The target was a bacterial protein containing a DUF4279 domain, a family named for its sequence rather than for a known function. The binder was a 66-residue minibinder that met it with strands 2, 3 and 4 and helix 1. All structures were predicted, and whether a substitution strengthened, weakened or preserved binding was likewise judged by computation, not measured.

Target sequence: MEQVTDEYVLAAYADGSDLHDVAPALREAFGHFLASGWSAGTHAVLVDSQFPPDPSFPDYLPQWDLGLSLGLDQAISSPERLGEVDSLVSFLRDLSRRTGREFVLFMCFRSHPELQEHLCFVGDNEIDLGWLRDAILRLAARARGA

Starting design: MEFEDDDFIVDVTLRDEGDLVEARAHVESKDGKRKKLIRMRRRKAEYPSDEALARSVFENAVFMMR

Structure prediction before any mutation:
């Protein structure tokens, strides 16, 4: 019997809910990133899910989850694989320049993407990559064993 | 709930969803140049109070803004 394991992931989604004019460019770019490979984990997928606004929250915007969900199971065993986070950030900064959009980095269990541990925005801002890699490793280790 | 540090003012609104709480952090820099809305969900049981939960959201939000 195969055991189902709830995997902790690094997610990178476009910020905001009105993505219609950039979505094709985002999908294409994310697809190319995925095709180049992700070795920090075995899971790496494009997320593209739209949700209507919830009328019980009059100021609740529609939600569009458009981005990457990237597994970390190999990085827990081999922390040097978190060097790929630098490549992810560089990719997102370039994509931000091309599209005018920012990206949210967060972590969550793959089966519970609503329970997000937010890390940072990625756009034209400066990011401490050492801190980011350490935070990712610490959170992934906590999720695995607490 | 309103929180503040040297650079940011954050209003955190919580909505009880049973086991979960949805938090909305409206972040504004004191220089008036940056505003963000950050939406998070948290497990209620992981926090001793709504205030502790909201403070965790505040700390996360201001860190993201830097």

The site combined an exposed strand edge, Glu117 to Phe121, with nearby loops. It was rich in acid, with Asp15, Asp54, Asp59, Glu102, Glu114 and Glu117 all close by, but it also offered greasy surfaces at Phe57, Pro58, Leu61, Leu115 and Phe121. In the starting design, binder Arg15, Arg24 and Lys36 formed salt bridges with target acids, while binder Ile38 and Met64 lay against the hydrophobic strand. Each design below was compared with the running best, which at first was the starting design.

### Design 1: methionine 64 to leucine

Binder Met64, on helix 1, rested against target His118, Cys120 and Phe121. Substitution with leucine left predicted affinity essentially unchanged, and the starting design remained the running best. Leu64 touched the same three residues. Elsewhere, the side chain of binder Asn60 lost its hydrogen bond to the backbone of His118, while that of binder Arg39 gained one to the backbone of Pro62. The two side chains are both hydrophobic and similar in size, which probably explains the tie.

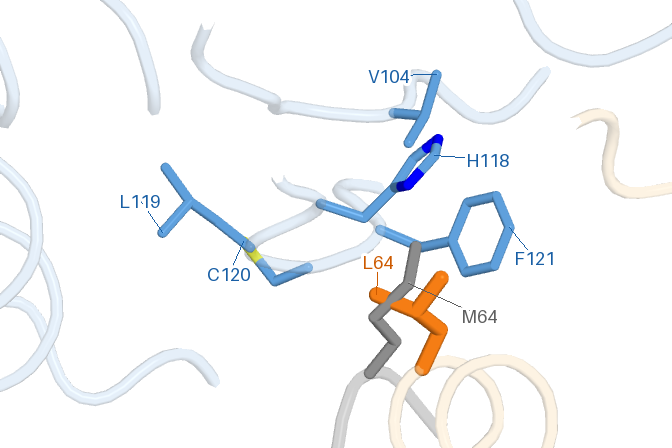
Methionine 64 to leucine, with the old side chain in gray, the new one in orange and target Val104, His118, Leu119, Cys120 and Phe121 in blue. These views use one predicted model apiece and draw its polar contacts as dashes; the text goes by what most predictions agree on, which may be fewer bonds.

### Design 2: asparagine 60 to histidine and phenylalanine 63 to glycine

Both residues sat on helix 1. The side chain of binder Asn60 hydrogen-bonded to the backbone of target His118 and packed against that residue; binder Phe63 lay against target Trp131. The double substitution outperformed the starting design in silico and became the running best. His60 kept the hydrogen bond, whereas Gly63 made no steady contact. Binder Arg39 gained contacts with Gln116 and a backbone pairing with His118. The contact with Trp131 was apparently dispensable, but the two substitutions came together and their shares cannot be separated.

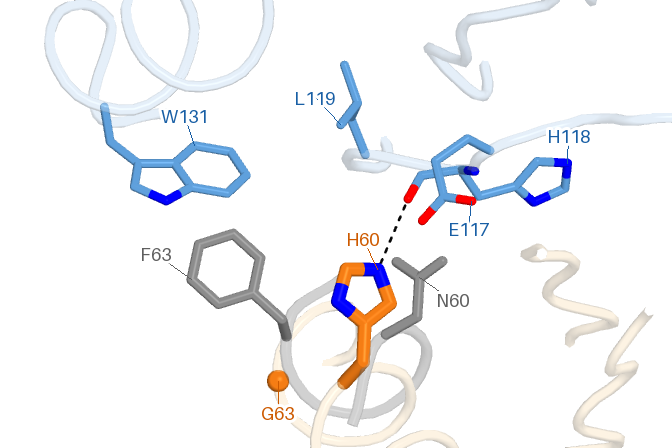
Asparagine 60 to histidine and phenylalanine 63 to glycine, near target Glu117, His118, Leu119 and Trp131.

### Design 3: glutamate 28 to glutamine

Binder Glu28, on strand 3, had no steady contact with the target. With glutamine there, the design scored below the running best, which was kept. Gln28 made no steady contact either. On strand 4, Met40 lost a backbone pairing with target Gln116, and Arg41 lost its packing on Leu115. The substitution removed a negative charge, but the contacts do not show why that should matter.

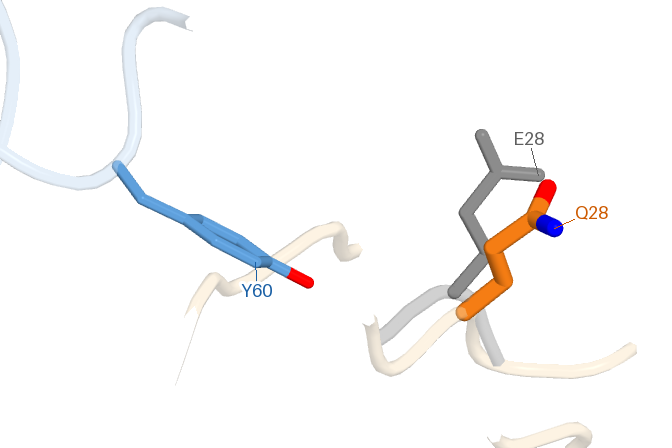
Glutamate 28 to glutamine, with target Tyr60.

### Design 4: glutamate 28 to leucine and histidine 60 to tyrosine

Glu28 again began without a steady target contact, while the side chain of binder His60 hydrogen-bonded to the backbone of target His118. Predicted affinity fell sharply, and the running best stood. The model could not place this variant reliably on the target, so it offers no new contacts to interpret. Tyrosine is bulkier than histidine and may have fitted poorly, but neither substitution was tested alone here.

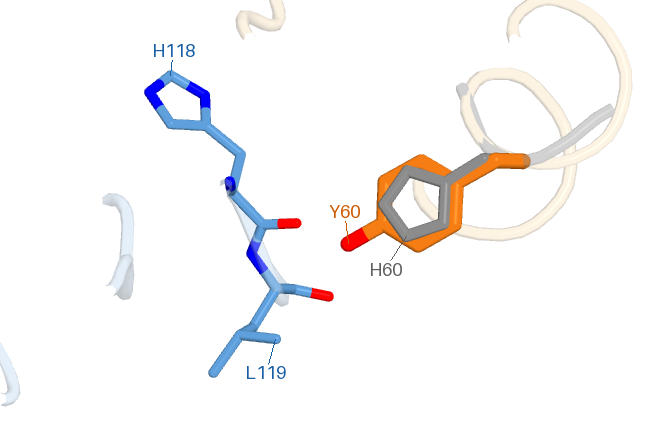
Histidine 60 to tyrosine, with the variant laid onto the earlier design's pose beside target His118 and Leu119.

### Design 5: leucine 37 to phenylalanine and histidine 60 to valine

Binder Leu37, on strand 4, packed against target Tyr60; His60 held its hydrogen bond to the backbone of His118. This pair is expected to reduce affinity, and it was not carried forward. Phe37 moved to target Leu61, and Val60 only grazed His118. Arg39 lost its backbone pairing with His118 and its contacts with Gln116, though it gained packing on Gln63. Valine's side chain cannot hydrogen-bond, a plausible part of the loss, but the change at position 37 may also have contributed.

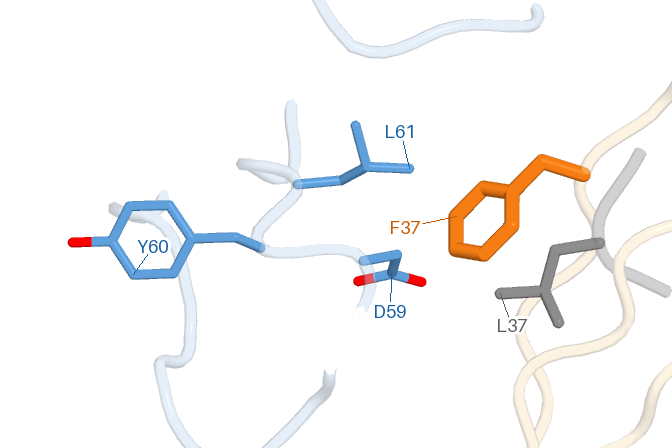
Leucine 37 to phenylalanine, near target Asp59, Tyr60 and Leu61.

### Design 6: glutamate 17 to glutamine

Binder Glu17, on strand 2, had no steady contact with the target. Replacing it with glutamine raised predicted affinity, and the new design became the running best. Gln17 made only a faint contact with target Leu115. A more likely source of the gain is the removal of a negative charge from a binder facing an acidic site.

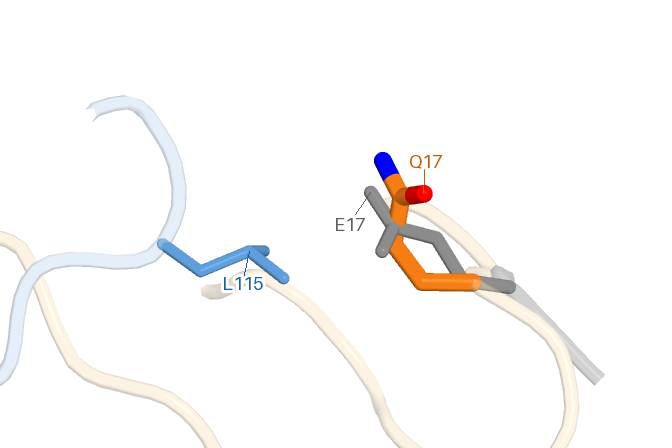
Glutamate 17 to glutamine, beside target Leu115.

### Design 7: glutamine 17 to asparagine

The same position was substituted again, starting from a Gln17 that made only slight contact with target Leu115. Asparagine scored above glutamine, so this design was carried forward. Asn17 packed properly against Leu115. It is as neutral as glutamine but one carbon shorter, and that smaller size may have suited the space beside the leucine.

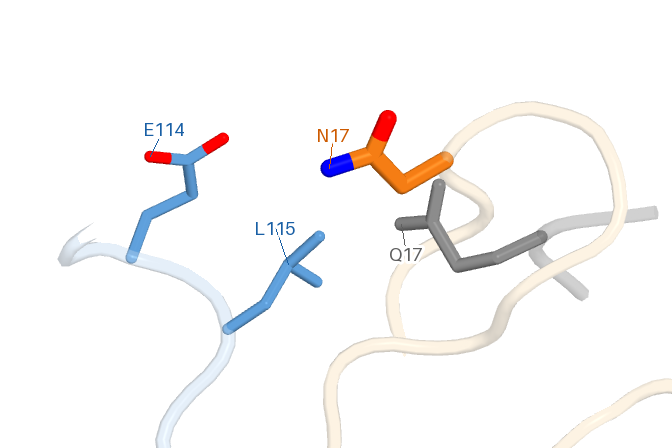
Glutamine 17 to asparagine, with target Glu114 and Leu115.

### Design 8: arginine 41 to threonine

Binder Arg41, on strand 4, packed on target Leu115, and its backbone hydrogen-bonded to Glu117. With threonine in its place, the design was predicted to bind more strongly than the running best and replaced it. Thr41 kept both contacts. It also gained a backbone pairing with Gln116 and a side-chain hydrogen bond to the backbone of that residue, while neighboring Met40 lost its own pairing there. A compact side chain probably sits more easily against Leu115 than a long, charged one; how much the new hydrogen bond added was not isolated.

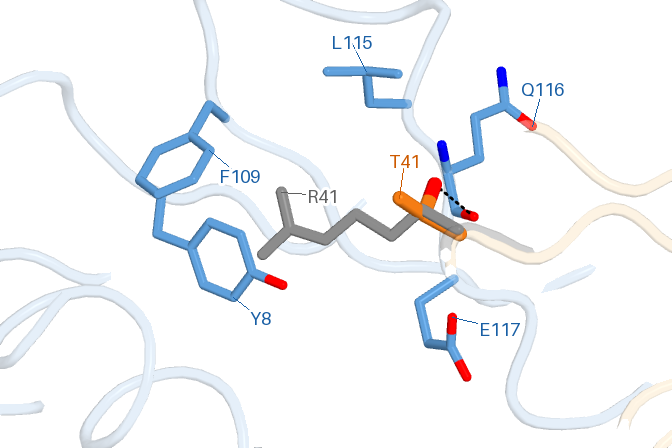
Arginine 41 to threonine, near target Tyr8, Phe109, Leu115, Gln116 and Glu117.

### Design 9: histidine 60 to leucine

This substitution tested position 60 alone. His60 still made its side-chain hydrogen bond to the backbone of target His118. Leucine greatly reduced predicted affinity, and the running best was retained. Leu60 packed on His118 but could not replace the hydrogen bond. Binder Glu22 also left Leu115 and came close to Asp54, a like charge, while Arg39 lost its hydrogen bond to the backbone of Glu114. The loss of a polar side chain at position 60 is the simplest explanation.

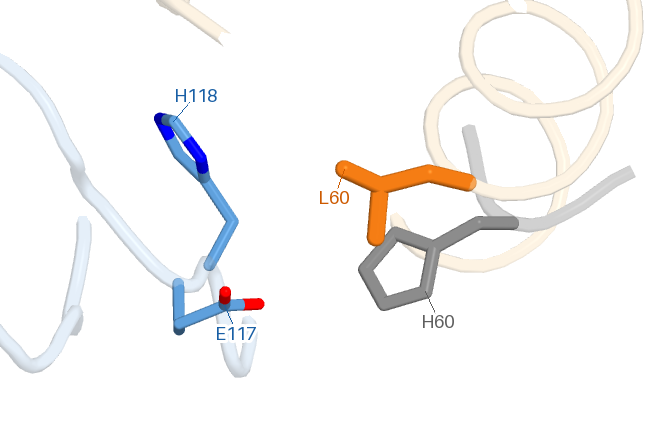
Histidine 60 to leucine, beside target Glu117 and His118.

### Design 10: threonine 41 to valine

Thr41 packed on target Leu115, paired with Gln116 through its backbone, hydrogen-bonded to the backbone of Gln116 through its side chain, and made a backbone hydrogen bond to Glu117. Valine performed on a par with it in silico, and the running best did not change. Val41 kept the packing on Leu115 and the bond to Glu117 but lost both links to Gln116; Met40 regained its pairing there. Valine is close to threonine in size but cannot offer a side-chain hydrogen bond, so that bond probably contributed little.

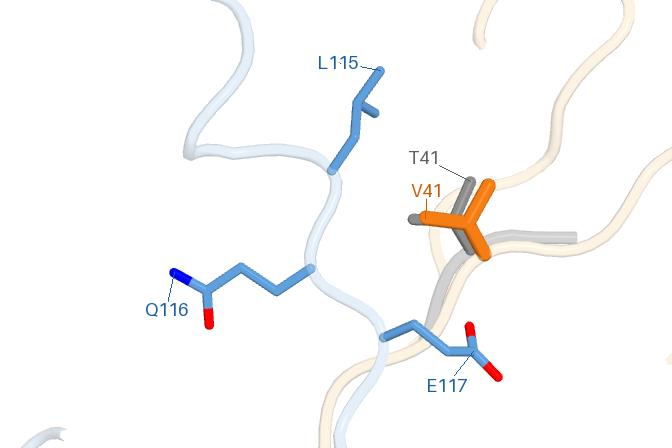
Threonine 41 to valine, with target Leu115, Gln116 and Glu117.

### Design 11: arginine 39 to serine

Binder Arg39, on strand 4, packed on target Gln116 and His118, and its side chain hydrogen-bonded to the backbone of Glu114. Its own backbone also bonded to His118. Serine neither raised nor lowered predicted affinity appreciably, and Arg39 was kept. Ser39 preserved the backbone bonds and the packing on His118 but lost the contacts with Glu114 and Gln116. The longer side chain's extra contacts therefore seem to have been worth little.

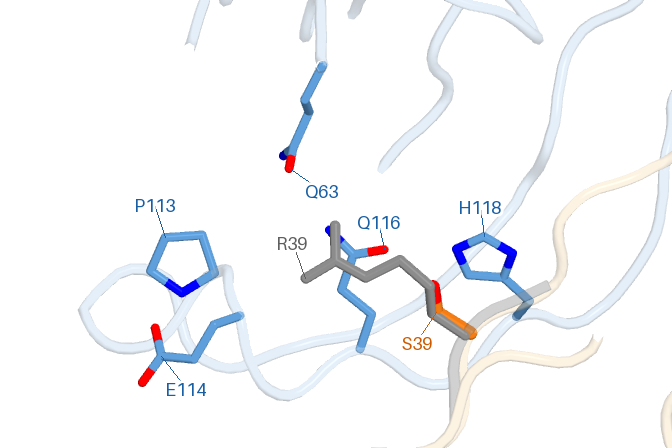
Arginine 39 to serine, near target Gln63, Pro113, Glu114, Gln116 and His118.

### Design 12: arginine 43 to tryptophan and methionine 64 to lysine

In the running best, binder Arg43 had no steady target contact, while Met64 packed on target His118, Leu119, Cys120 and Phe121. The pair scored far below the running best and was dropped. No reliable placement emerged, so the new contacts are unknown. A charged lysine is a poor match for the largely hydrophobic surroundings of Met64, though the tryptophan may share the blame.

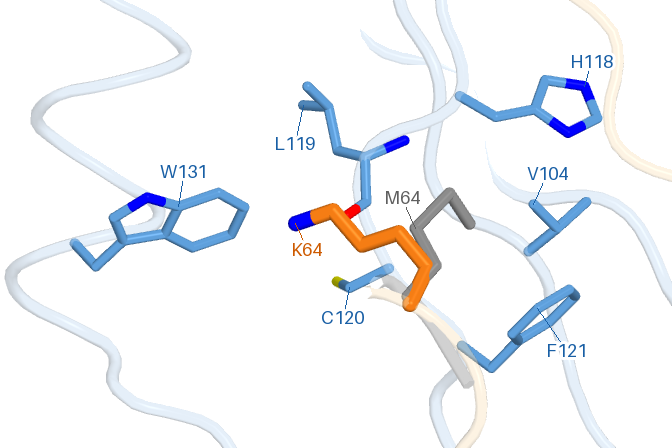
Methionine 64 to lysine, with the variant laid onto the earlier design's pose near target Val104, His118, Leu119, Cys120, Phe121 and Trp131.

### Design 13: threonine 13 to valine and glutamate 22 to asparagine

Binder Thr13, on strand 2, packed on target Phe57 and Pro58; binder Glu22, on strand 3, packed on Leu115. Together, the substitutions are expected to reduce affinity severely, and the running best remained in place. The binder took up a different pose, in which Val13 had no steady contact and Asn22 touched Gly16. The original contacts were lost, but which substitution caused the move is unclear.

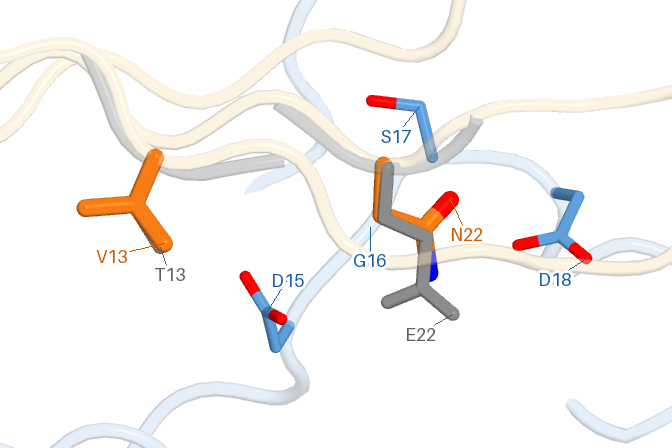
Threonine 13 to valine and glutamate 22 to asparagine, with the old binder laid onto the new pose near target Asp15, Gly16, Ser17 and Asp18.

### Design 14: arginine 39 to glutamate

Arg39 began with the same contacts as before: packing on target Gln116 and His118, a side-chain bond to the backbone of Glu114, and backbone bonds to His118. Glutamate underperformed the running best in silico and was not kept. Glu39 retained the packing and the backbone bonds, losing only the link to Glu114. Because serine lost that link without penalty, the likelier problem is a negative charge beside an acidic surface.

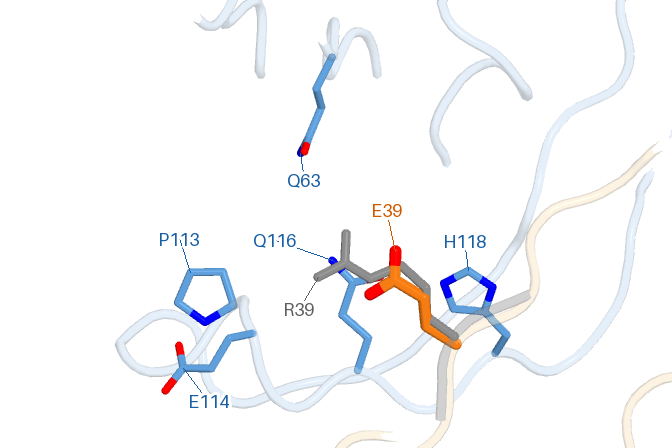
Arginine 39 to glutamate, near target Gln63, Pro113, Glu114, Gln116 and His118.

### Design 15: lysine 36 to glutamate and arginine 39 to lysine

Binder Lys36, on strand 4, formed salt bridges with target Asp15 and Glu102 and packed on Phe121; Arg39 made the contacts already described. Predicted affinity held level, and the running best was unchanged. Glu36 still packed on Phe121 but now faced two like charges. Lys39 lost only the hydrogen bond to the backbone of Glu114. The contacts do not explain why the reversed charge at position 36 carried no visible cost, and an offsetting effect from Lys39 cannot be excluded.

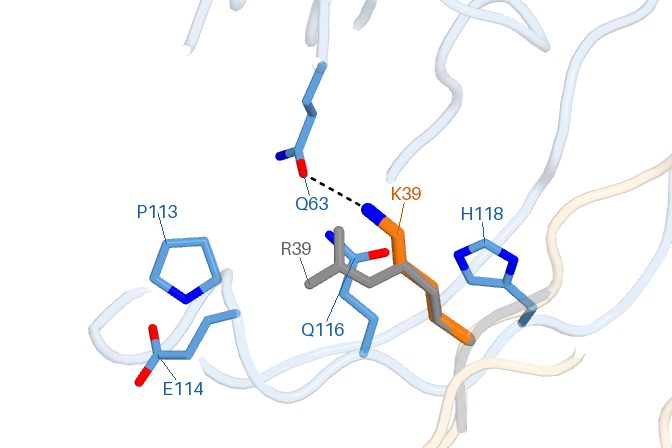
Arginine 39 to lysine, near target Gln63, Pro113, Glu114, Gln116 and His118.

### Design 16: methionine 40 to aspartate

Binder Met40, on strand 4, made only light contact with target Gln116 and Glu117. Aspartate lowered predicted affinity by a wide margin, and the running best was retained. Asp40 came close to Glu117, a like charge, and the whole pose shifted. Binder Arg15 lost its salt bridge with Asp54 and its hydrogen bond to Ser56, and Thr13 lost Pro58. Repulsion between the two acids is a likely cause.

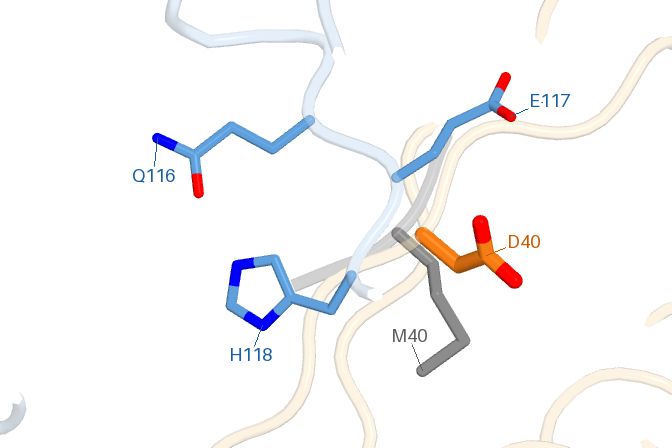
Methionine 40 to aspartate, beside target Gln116, Glu117 and His118.

### The overall best design

The overall best was Design 8, which carried histidine 60, glycine 63, asparagine 17 and threonine 41. It scored far above the starting design, and its predicted interface was confident.

Final design: MEFEDDDFIVDVTLRDNGDLVEARAHVESKDGKRKKLIRMTRRKAEYPSDEALARSVFEHAVGMMR

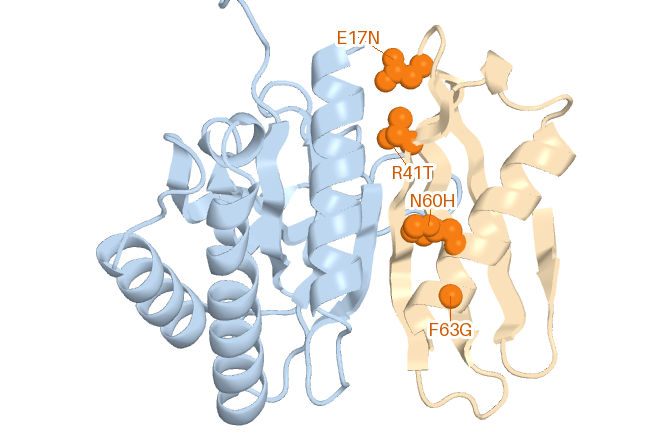
The whole final complex, with the target in pale blue, the binder in pale orange and the side chains that differ from the start as orange spheres.

### What this target wants from a binder

The predictions favor a binder that suits both the acid and the grease of this site. On helix 1, position 60 needs a polar side chain that can hydrogen-bond to the backbone of target His118. Histidine did this, leucine alone was far worse, and valine and tyrosine fared badly in paired substitutions. Position 64 needs a hydrophobic side chain against His118, Cys120 and Phe121: methionine and leucine were equivalent, while lysine failed in company with another change.

Beside target Leu115, compact and uncharged side chains were favored. Asparagine was preferred to glutamine, and glutamine to glutamate, at position 17; threonine or valine suited position 41.

New negative charge near Glu114 and Glu117 is best avoided, as glutamate at position 39 and aspartate at position 40 suggest. Position 39 otherwise tolerated serine and, in a paired substitution, lysine. The rule has limits: glutamate at position 36 cost nothing visible alongside lysine 39, and replacing glutamate 28, which touched nothing, was unfavorable for reasons the contacts do not reveal.

Binder Arg15 and Arg24 supply salt bridges to Asp54 and Asp59, and Ile38 covers His118 and Phe121. None of these three was substituted, so keeping them is a sensible default rather than a tested rule. Thr13 and Glu22 also merit caution, since changing both together displaced the binder.